Client: The target is a bacterial nucleotidyltransferase domain-containing protein: MIGNEKIKIIKKILVGAFSPYLIYIFGSAVKNRDRGESDIDIAILTDRRVDEYELFILSQKLADILKKEVDLIDLNKASTVFKIQIIKTGKLIYNSNNLKKMYFQMRTMKDYAILNEERQEVIDKIKSRGARI

The starting minibinder is: KKLSEEERKKKAKKVIKFLLKIFLQNQSDDDSSDNAEDRRAWSKILDVLISAPENNSTAKEVIREMAELEEEMEELIEEEEREEEEEEEEEERQ

Structure prediction before any mutation:
Amino acid sequence: MIGNEKIKIIKKILVGAFSPYLIYIFGSAVKNRDRGESDIDIAILTDRRVDEYELFILSQKLADILKKEVDLIDLNKASTVFKIQIIKTGKLIYNSNNLKKMYFQMRTMKDYAILNEERQEVIDKIKSRGARI
Amino acid sequence: KKLSEEERKKKAKKVIKFLLKIFLQNQSDDDSSDNAEDRRAWSKILDVLISAPENNSTAKEVIREMAELEEEMEELIEEEEREEEEEEEEEERQ
């Protein structure tokens, strides 16, 4: 489990840099099976432009302060499947706009449900041809 | 009409809670208060939406309602952003 002091640092730095309205921590840092030396995985959602170079630089700054490797991800650019994993298993450590949070979560669920229906149609066609093709 | 920020947030929460109640009527019997309410509700909704039987008219109806709700929430968000822009412009004019 990541400590409250590190969470405060993460929030302060990220809010100052990108003005996110959601910050999630996910991966092994959230799970009870964390061995203490695992990476810290962070996902943010913001309406500001996210320059990938600035995101990388900030992740390196966080890594230096936190003494752990940090992976920092922009949820606006993430796949629907990845967003679902964050919603299901991530820890929300910062929320400055509940309406936008509900919108993000609902839209992601809707998009995933639509994606799953499309995949199911393809799978059904493959199964119906699976003996030969 | 122009709704207050508090009224808009209440309307959005009501619509989302109503949608969640529809799904939870098909999934009863839980008393856990240890999990985040959001994660529990989302997991039940997701279970209905993606692991449904072949004739899942309920999931299609919920997807349709979620699309309509998404449109309403987008309008509320845009209205909030316009009001914030107007406030910033007024402060800059002094």

Consultant: All structures and binding effects here are computed with a model rather than measured.

Client: The first design changes the binder from K to F at position 13 and L to Y at position 46. K13 has no consistent partner, while L46 rests against target I84, K88 and Y112.

Consultant: Computed binding goes down, with no reliable placement of the binder. Tyrosine may be too bulky for the leucine's site, though either substitution could be responsible. The starting sequence remains our template, the best design so far.

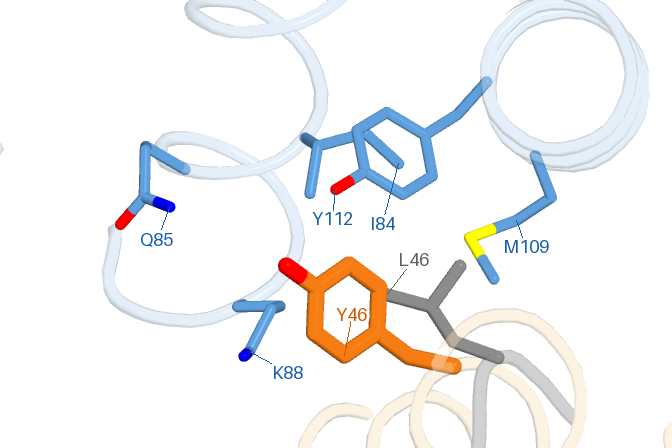
L to Y at position 46 near target I84, K88 and Y112, with the old side chain gray, the new one orange and target residues blue. Here and below, any dashes link polar atoms that lie close in one sampled model; the description keeps to bonds found in a majority of the models.

Client: What about E to W at position 70 with M to L at position 73? E70 hydrogen-bonds to target Y103 and forms salt bridges with R107 and K110. M73 lies against target M102, Y103 and M106.

Consultant: That is a predicted loss, and the binding mode is uncertain. Tryptophan cannot pair with those positive charges, and branched leucine may fit less well than flexible methionine.

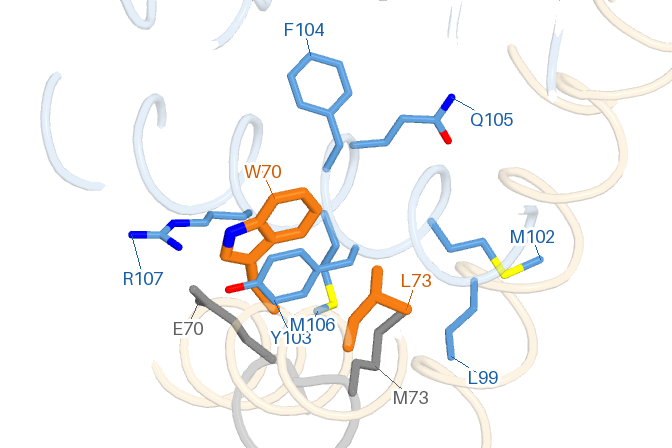
E to W at position 70 and M to L at position 73, overlaid near target M102, Y103, M106 and R107.

Client: And R to I at position 39 with E to Q at position 80? R39 hydrogen-bonds to the backbone of target G90, and E80 grazes target N97 and L99.

Consultant: The pair is predicted to be neutral, so the template stays. The binder shifts and I39 has no steady partner. Q80 hydrogen-bonds to target N97, and binder N26 gains a backbone hydrogen bond to target N98, while binder I50 loses one to target N116. These exchanges may cancel out.

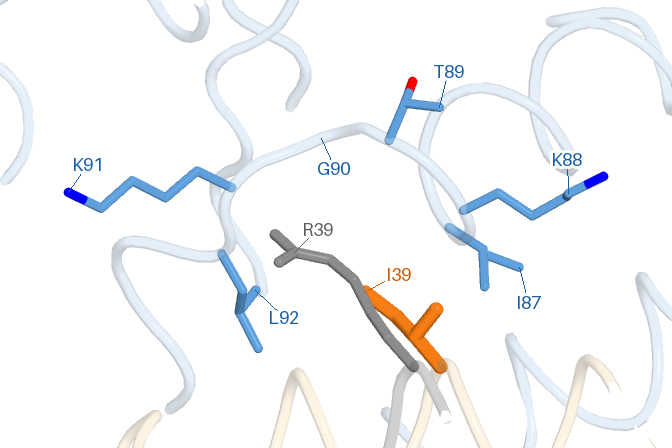
R to I at position 39 near target G90.

Client: Next is W to T at position 42 with M to E at position 66. W42 covers target I87, Q105 and M109, and M66 sits on target M106, M109 and K110.

Consultant: It scores below the template and yields no dependable complex. Threonine offers less surface, and glutamate puts a charge beside two target methionines. The latter seems costly, but the effects are not separated.

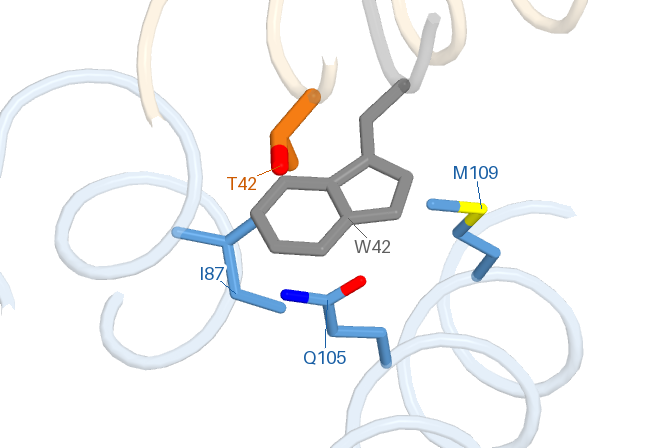
W to T at position 42 near target I87, Q105 and M109.

Client: How about R to H at position 39 and E to D at position 70, where the old residues reach target G90 and the R107 and K110 pair, respectively?

Consultant: This is predicted to be deleterious, with the docking unresolved. Losing R39 is tolerated in the earlier design, so suspicion falls on aspartate, which keeps the charge but may be too short for the salt bridges.

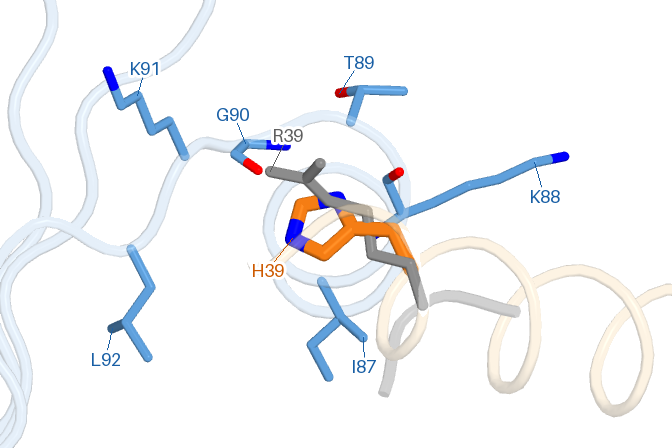
R to H at position 39 near target G90.

Client: Consider I to V at position 77 and E to V at position 81. I77 touches target L99, K100 and Y103. E81 pairs with target K100 but lies near the like-charged D47.

Consultant: Computed binding falls, and no clear arrangement emerges. Relieving the repulsion may not repay a lost salt bridge and a smaller hydrophobic side chain.

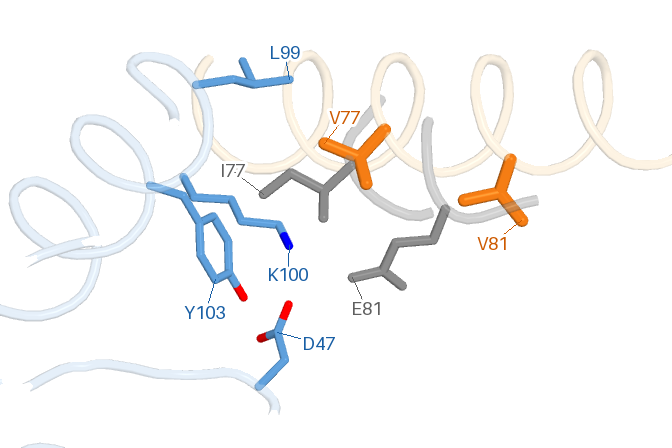
I to V at position 77 and E to V at position 81 near target D47, L99, K100 and Y103.

Client: What of K to W at position 13, which lacks a regular partner, with M to I at position 66, on target M106, M109 and K110?

Consultant: The combination is predicted to destabilize the complex, whose geometry is left in doubt. Isoleucine is hydrophobic but branches near the backbone, so it may lack methionine's reach. The tryptophan could also contribute.

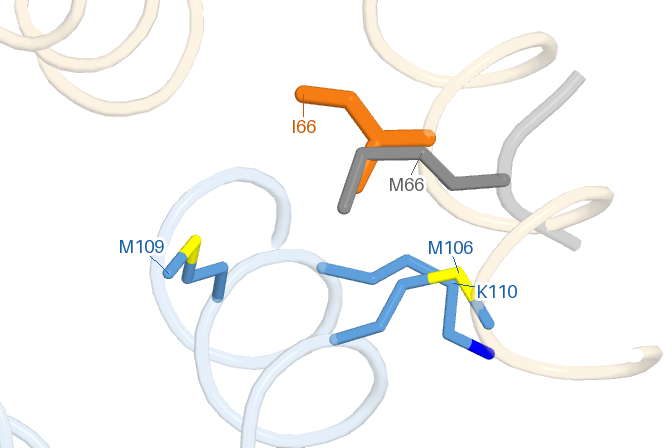
M to I at position 66, overlaid near target M106, M109 and K110.

Client: Now D to P at position 30, in a loop, and A to M at position 59, in the third helix. Neither old residue keeps contact with the target.

Consultant: This is a predicted gain and becomes the template. P30 brushes target N95, and M59 brushes A113 and E117. Binder F23 gains contact with target Q105, while binder I50 lets go of target N116. Proline may stiffen the loop, but such light contacts do not clearly explain the result.

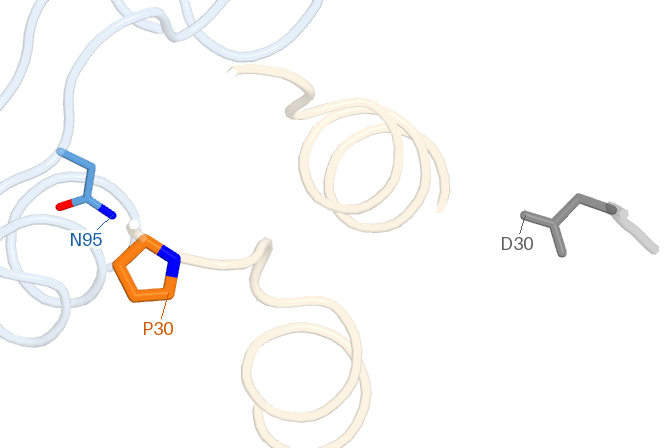
D to P at position 30, overlaid near target N95.

Client: On that template, what about N to H at position 56 and L to K at position 76? N56 skims target E117 and E121, and L76 skims target L99.

Consultant: Computed binding drops sharply, with no trustworthy placement. The old contacts are too slight to account for that. Lysine might disturb the binder's own packing.

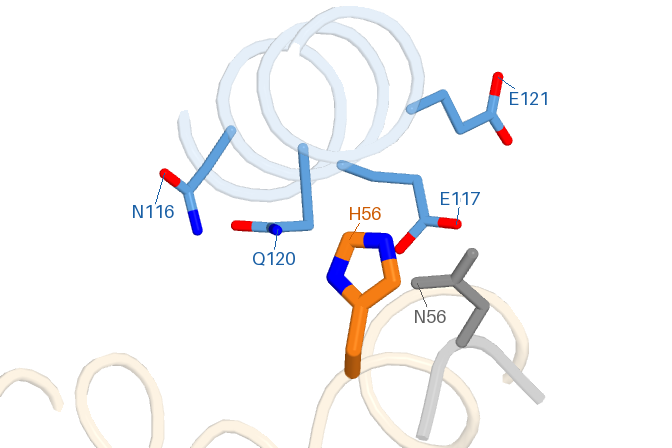
N to H at position 56, overlaid near target E117 and E121.

Client: Take Q to H at position 27 with I to V at position 77. Q27 hydrogen-bonds to target K101 and Q105 and touches M102. I77 meets target L99, K100 and Y103.

Consultant: It scores far below the template, without a settled binding mode. Histidine may miss the amide's hydrogen bonds. Both designs containing V77 lose, suggesting that isoleucine's extra carbon matters, though neither isolates it.

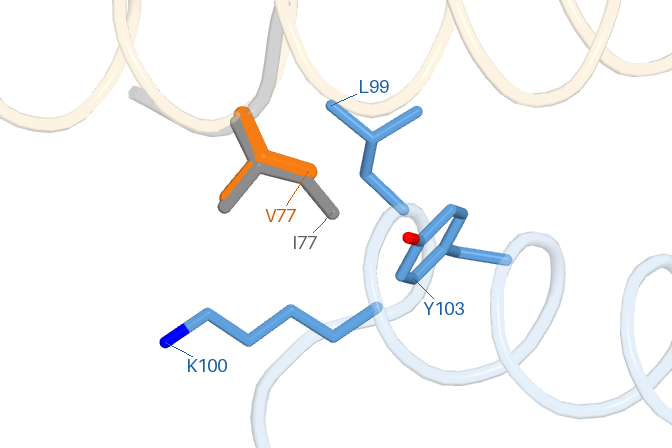
I to V at position 77 near target L99, K100 and Y103.

Client: And S to N at position 28, just touching target N98, with M to V at position 66, against target M106, M109 and K110?

Consultant: That gives a large predicted loss and an ill-defined complex. Glutamate, isoleucine and valine at 66 all appear in losing pairs, consistent with a need for a long, flexible, nonpolar side chain.

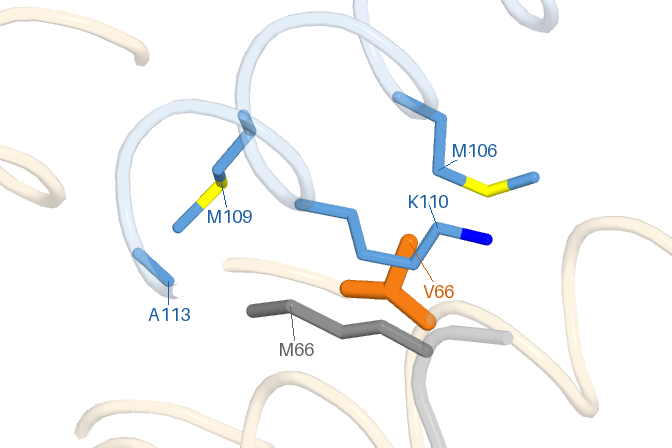
M to V at position 66 near target M106, M109 and K110.

Client: What happens with I to F at position 45 and E to R at position 70? I45 contacts target M109. E70 contacts target Y103 and R107 and pairs with K110.

Consultant: The pair is predicted to be strongly deleterious, leaving the binder's position unclear. Arginine probably repels target R107 and K110, and phenylalanine may add crowding.

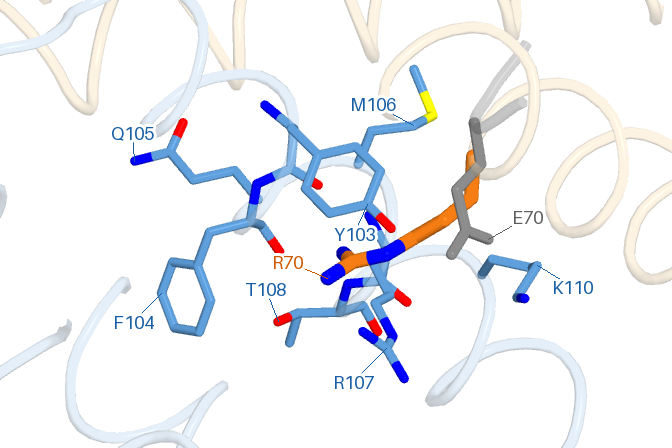
E to R at position 70, overlaid near target Y103, R107 and K110.

Client: Suppose E to R at position 70, facing that same patch, comes with L to M at position 46, against target I84, K88 and Y112?

Consultant: Computed binding goes far down, again without a credible docking. The shared charge reversal is the likeliest cause, although it never appears alone.

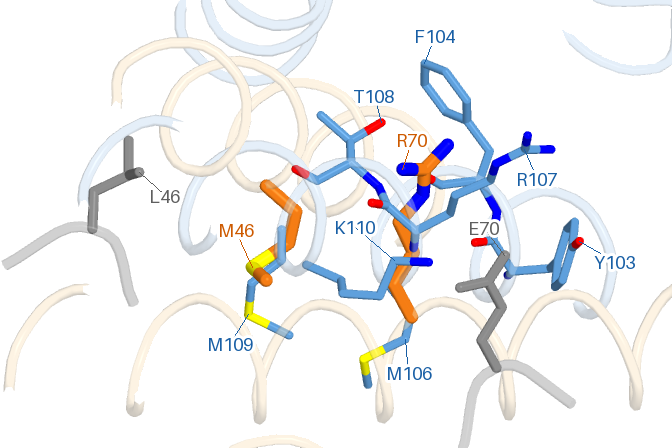
E to R at position 70 and L to M at position 46, overlaid with target Y103, R107, M109 and K110.

Client: Next come N to S at position 35 and D to A at position 38. N35 hydrogen-bonds to the backbone of target G90 and L92, and D38 forms a salt bridge with target K101.

Consultant: They are predicted to destabilize the complex considerably, and its structure is uncertain. Shortening both side chains may remove two polar anchors that this arrangement relies on.

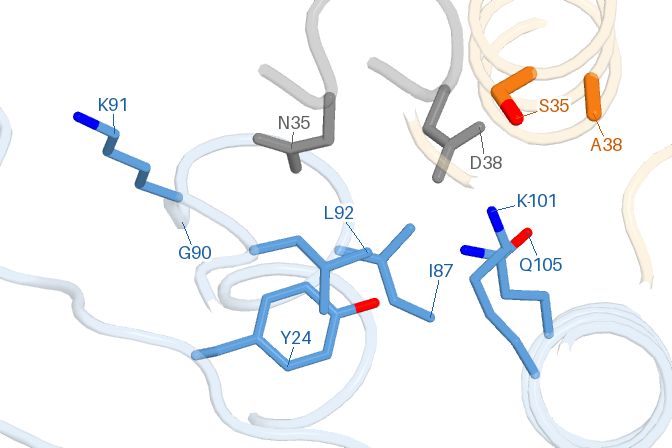
N to S at position 35 and D to A at position 38, overlaid near target G90, L92 and K101.

Client: How about Q to E at position 27 and L to I at position 49? Q27 bonds to target K101 and Q105, while L49 lightly touches target M109, A113 and N116.

Consultant: This scores below the template. I49 settles against target Y112 and A113, with a backbone hydrogen bond to N116, but E27 only grazes target N98 and K101. Glutamate lacks the amide's donor group, and the lost hydrogen bonds may outweigh the new contacts.

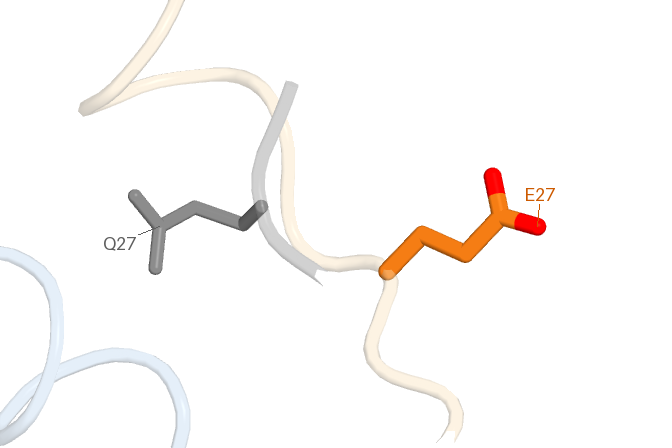
Q to E at position 27, shown in an overlay.

Client: What about S to I at position 32 and W to K at position 42? S32 has no lasting partner. W42 now touches target I84, I87, T108 and M109 and hydrogen-bonds to Q105.

Consultant: That is a large predicted gain, and the new template. The binder shifts: I32 lies along target N95 through N98, while K42 only brushes target M102. In the first helix, R8 gains salt bridges with target E117 and D124, and V15 meets target Y112. Binder N35 and D38 lose their links to target L92 and K101. Removing tryptophan may help the first helix engage, but neither substitution can take sole credit.

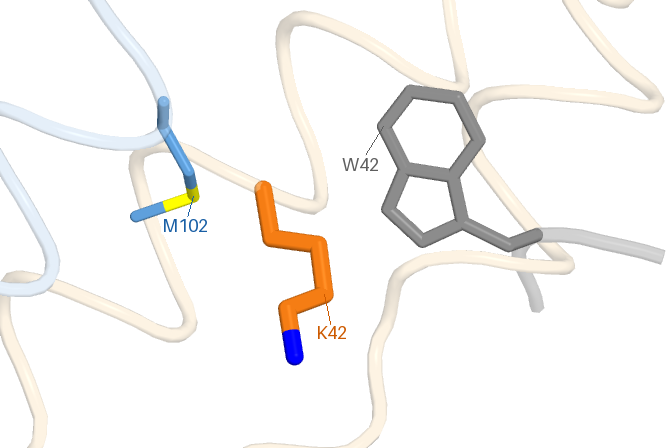
W to K at position 42, overlaid near target M102.

Client: From there, consider V to K at position 15 and K to Q at position 42. V15 rests on target Y112 and N116, and K42 is at the edge of target M102.

Consultant: Computed binding goes down steeply. The binder moves, and neither new residue holds a contact. Binder F23 and L24 find new partners, but R8 loses both salt bridges and F18 leaves target I84. A charge in valine's snug site plausibly dislodges the helix.

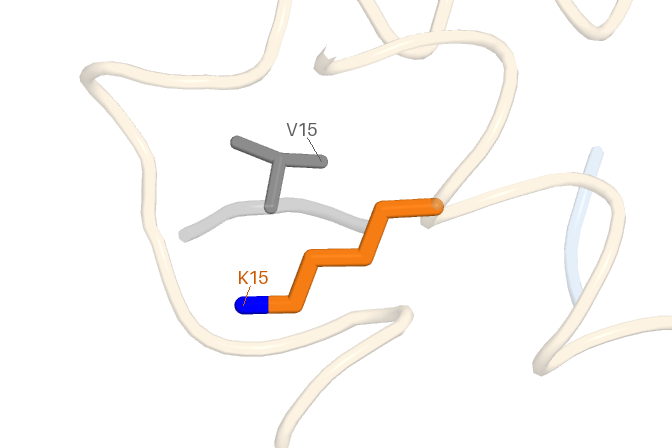
V to K at position 15, shown in an overlay.

Client: And Q to N at position 27 with D to A at position 38? In this template, Q27 only skims target K101 and Q105, while D38 hydrogen-bonds to target N98 and touches M102.

Consultant: The pair is predicted to be beneficial and is carried forward. N27 hydrogen-bonds to target K101 and Q105, and A38 grazes target L99 and M102. Binder D34 meets target N98 and binder F23 trades target Q105 for M102, while the loop releases target N95. The shorter amide seems to suit the shifted arrangement. Alanine at 38 may be tolerable now because the salt bridge with K101 is already gone.

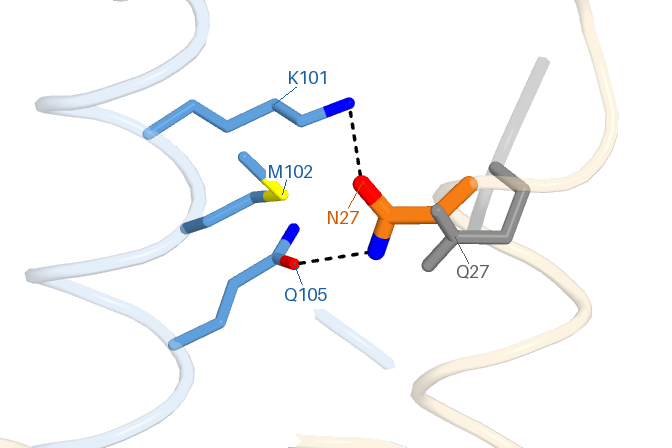
Q to N at position 27 near target K101, M102 and Q105.

Client: What about K to P at position 2 and N to T at position 26? K2 has no steady partner. N26 hydrogen-bonds to the backbone of target I87, and its own backbone bonds to target K101.

Consultant: This is a large predicted loss, with no convincing placement. Threonine may not reach I87, and proline could alter the start of the helix.

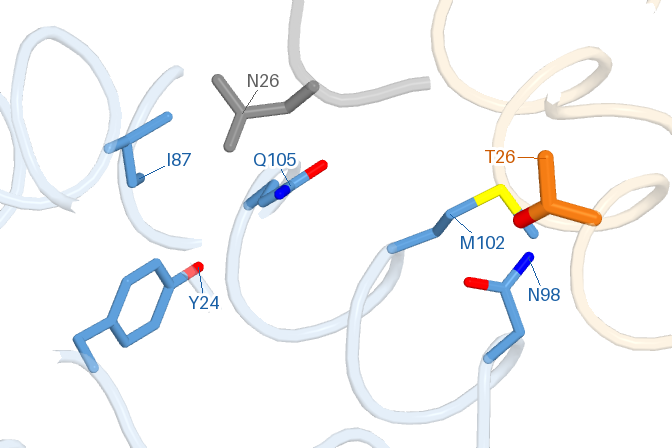
N to T at position 26, overlaid near target I87.

Client: Which design is best overall?

Consultant: The last template, carrying N27, P30, I32, A38, K42 and M59. It scores far above the start, with a confidently modelled interface: KKLSEEERKKKAKKVIKFLLKIFLQNNSDPDISDNAEARRAKSKILDVLISAPENNSTMKEVIREMAELEEEMEELIEEEEREEEEEEEEEERQ

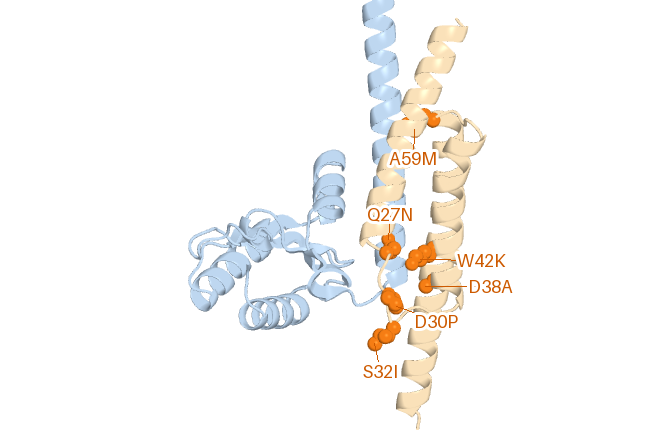
The whole final complex, with the target pale blue, the binder pale orange and side chains that differ from the start as orange spheres.

Client: So what does this target want from a binder?

Consultant: The predictions favor two hydrophobic helical faces. On the first helix, V15, F18, L19, I22 and F23 cover target I84, I87, M102, M109 and Y112. On the third, I63, M66, M73 and I77 run from target I114 past M106 and Y103 to L99.

Around these, they favor matched charges, with binder R8 facing target E117 and D124, E70 facing R107 and K110, and E81 facing K100. Asparagines at 26 and 27 supply hydrogen bonds to target I87, K101 and Q105.

Since substitutions come in pairs, individual effects are inferred. Still, the predictions argue against charge at 15 or 66, shorter or branched residues at 66, valine at 77, and replacing glutamate at 70. They do not require tryptophan at 42, despite its many contacts.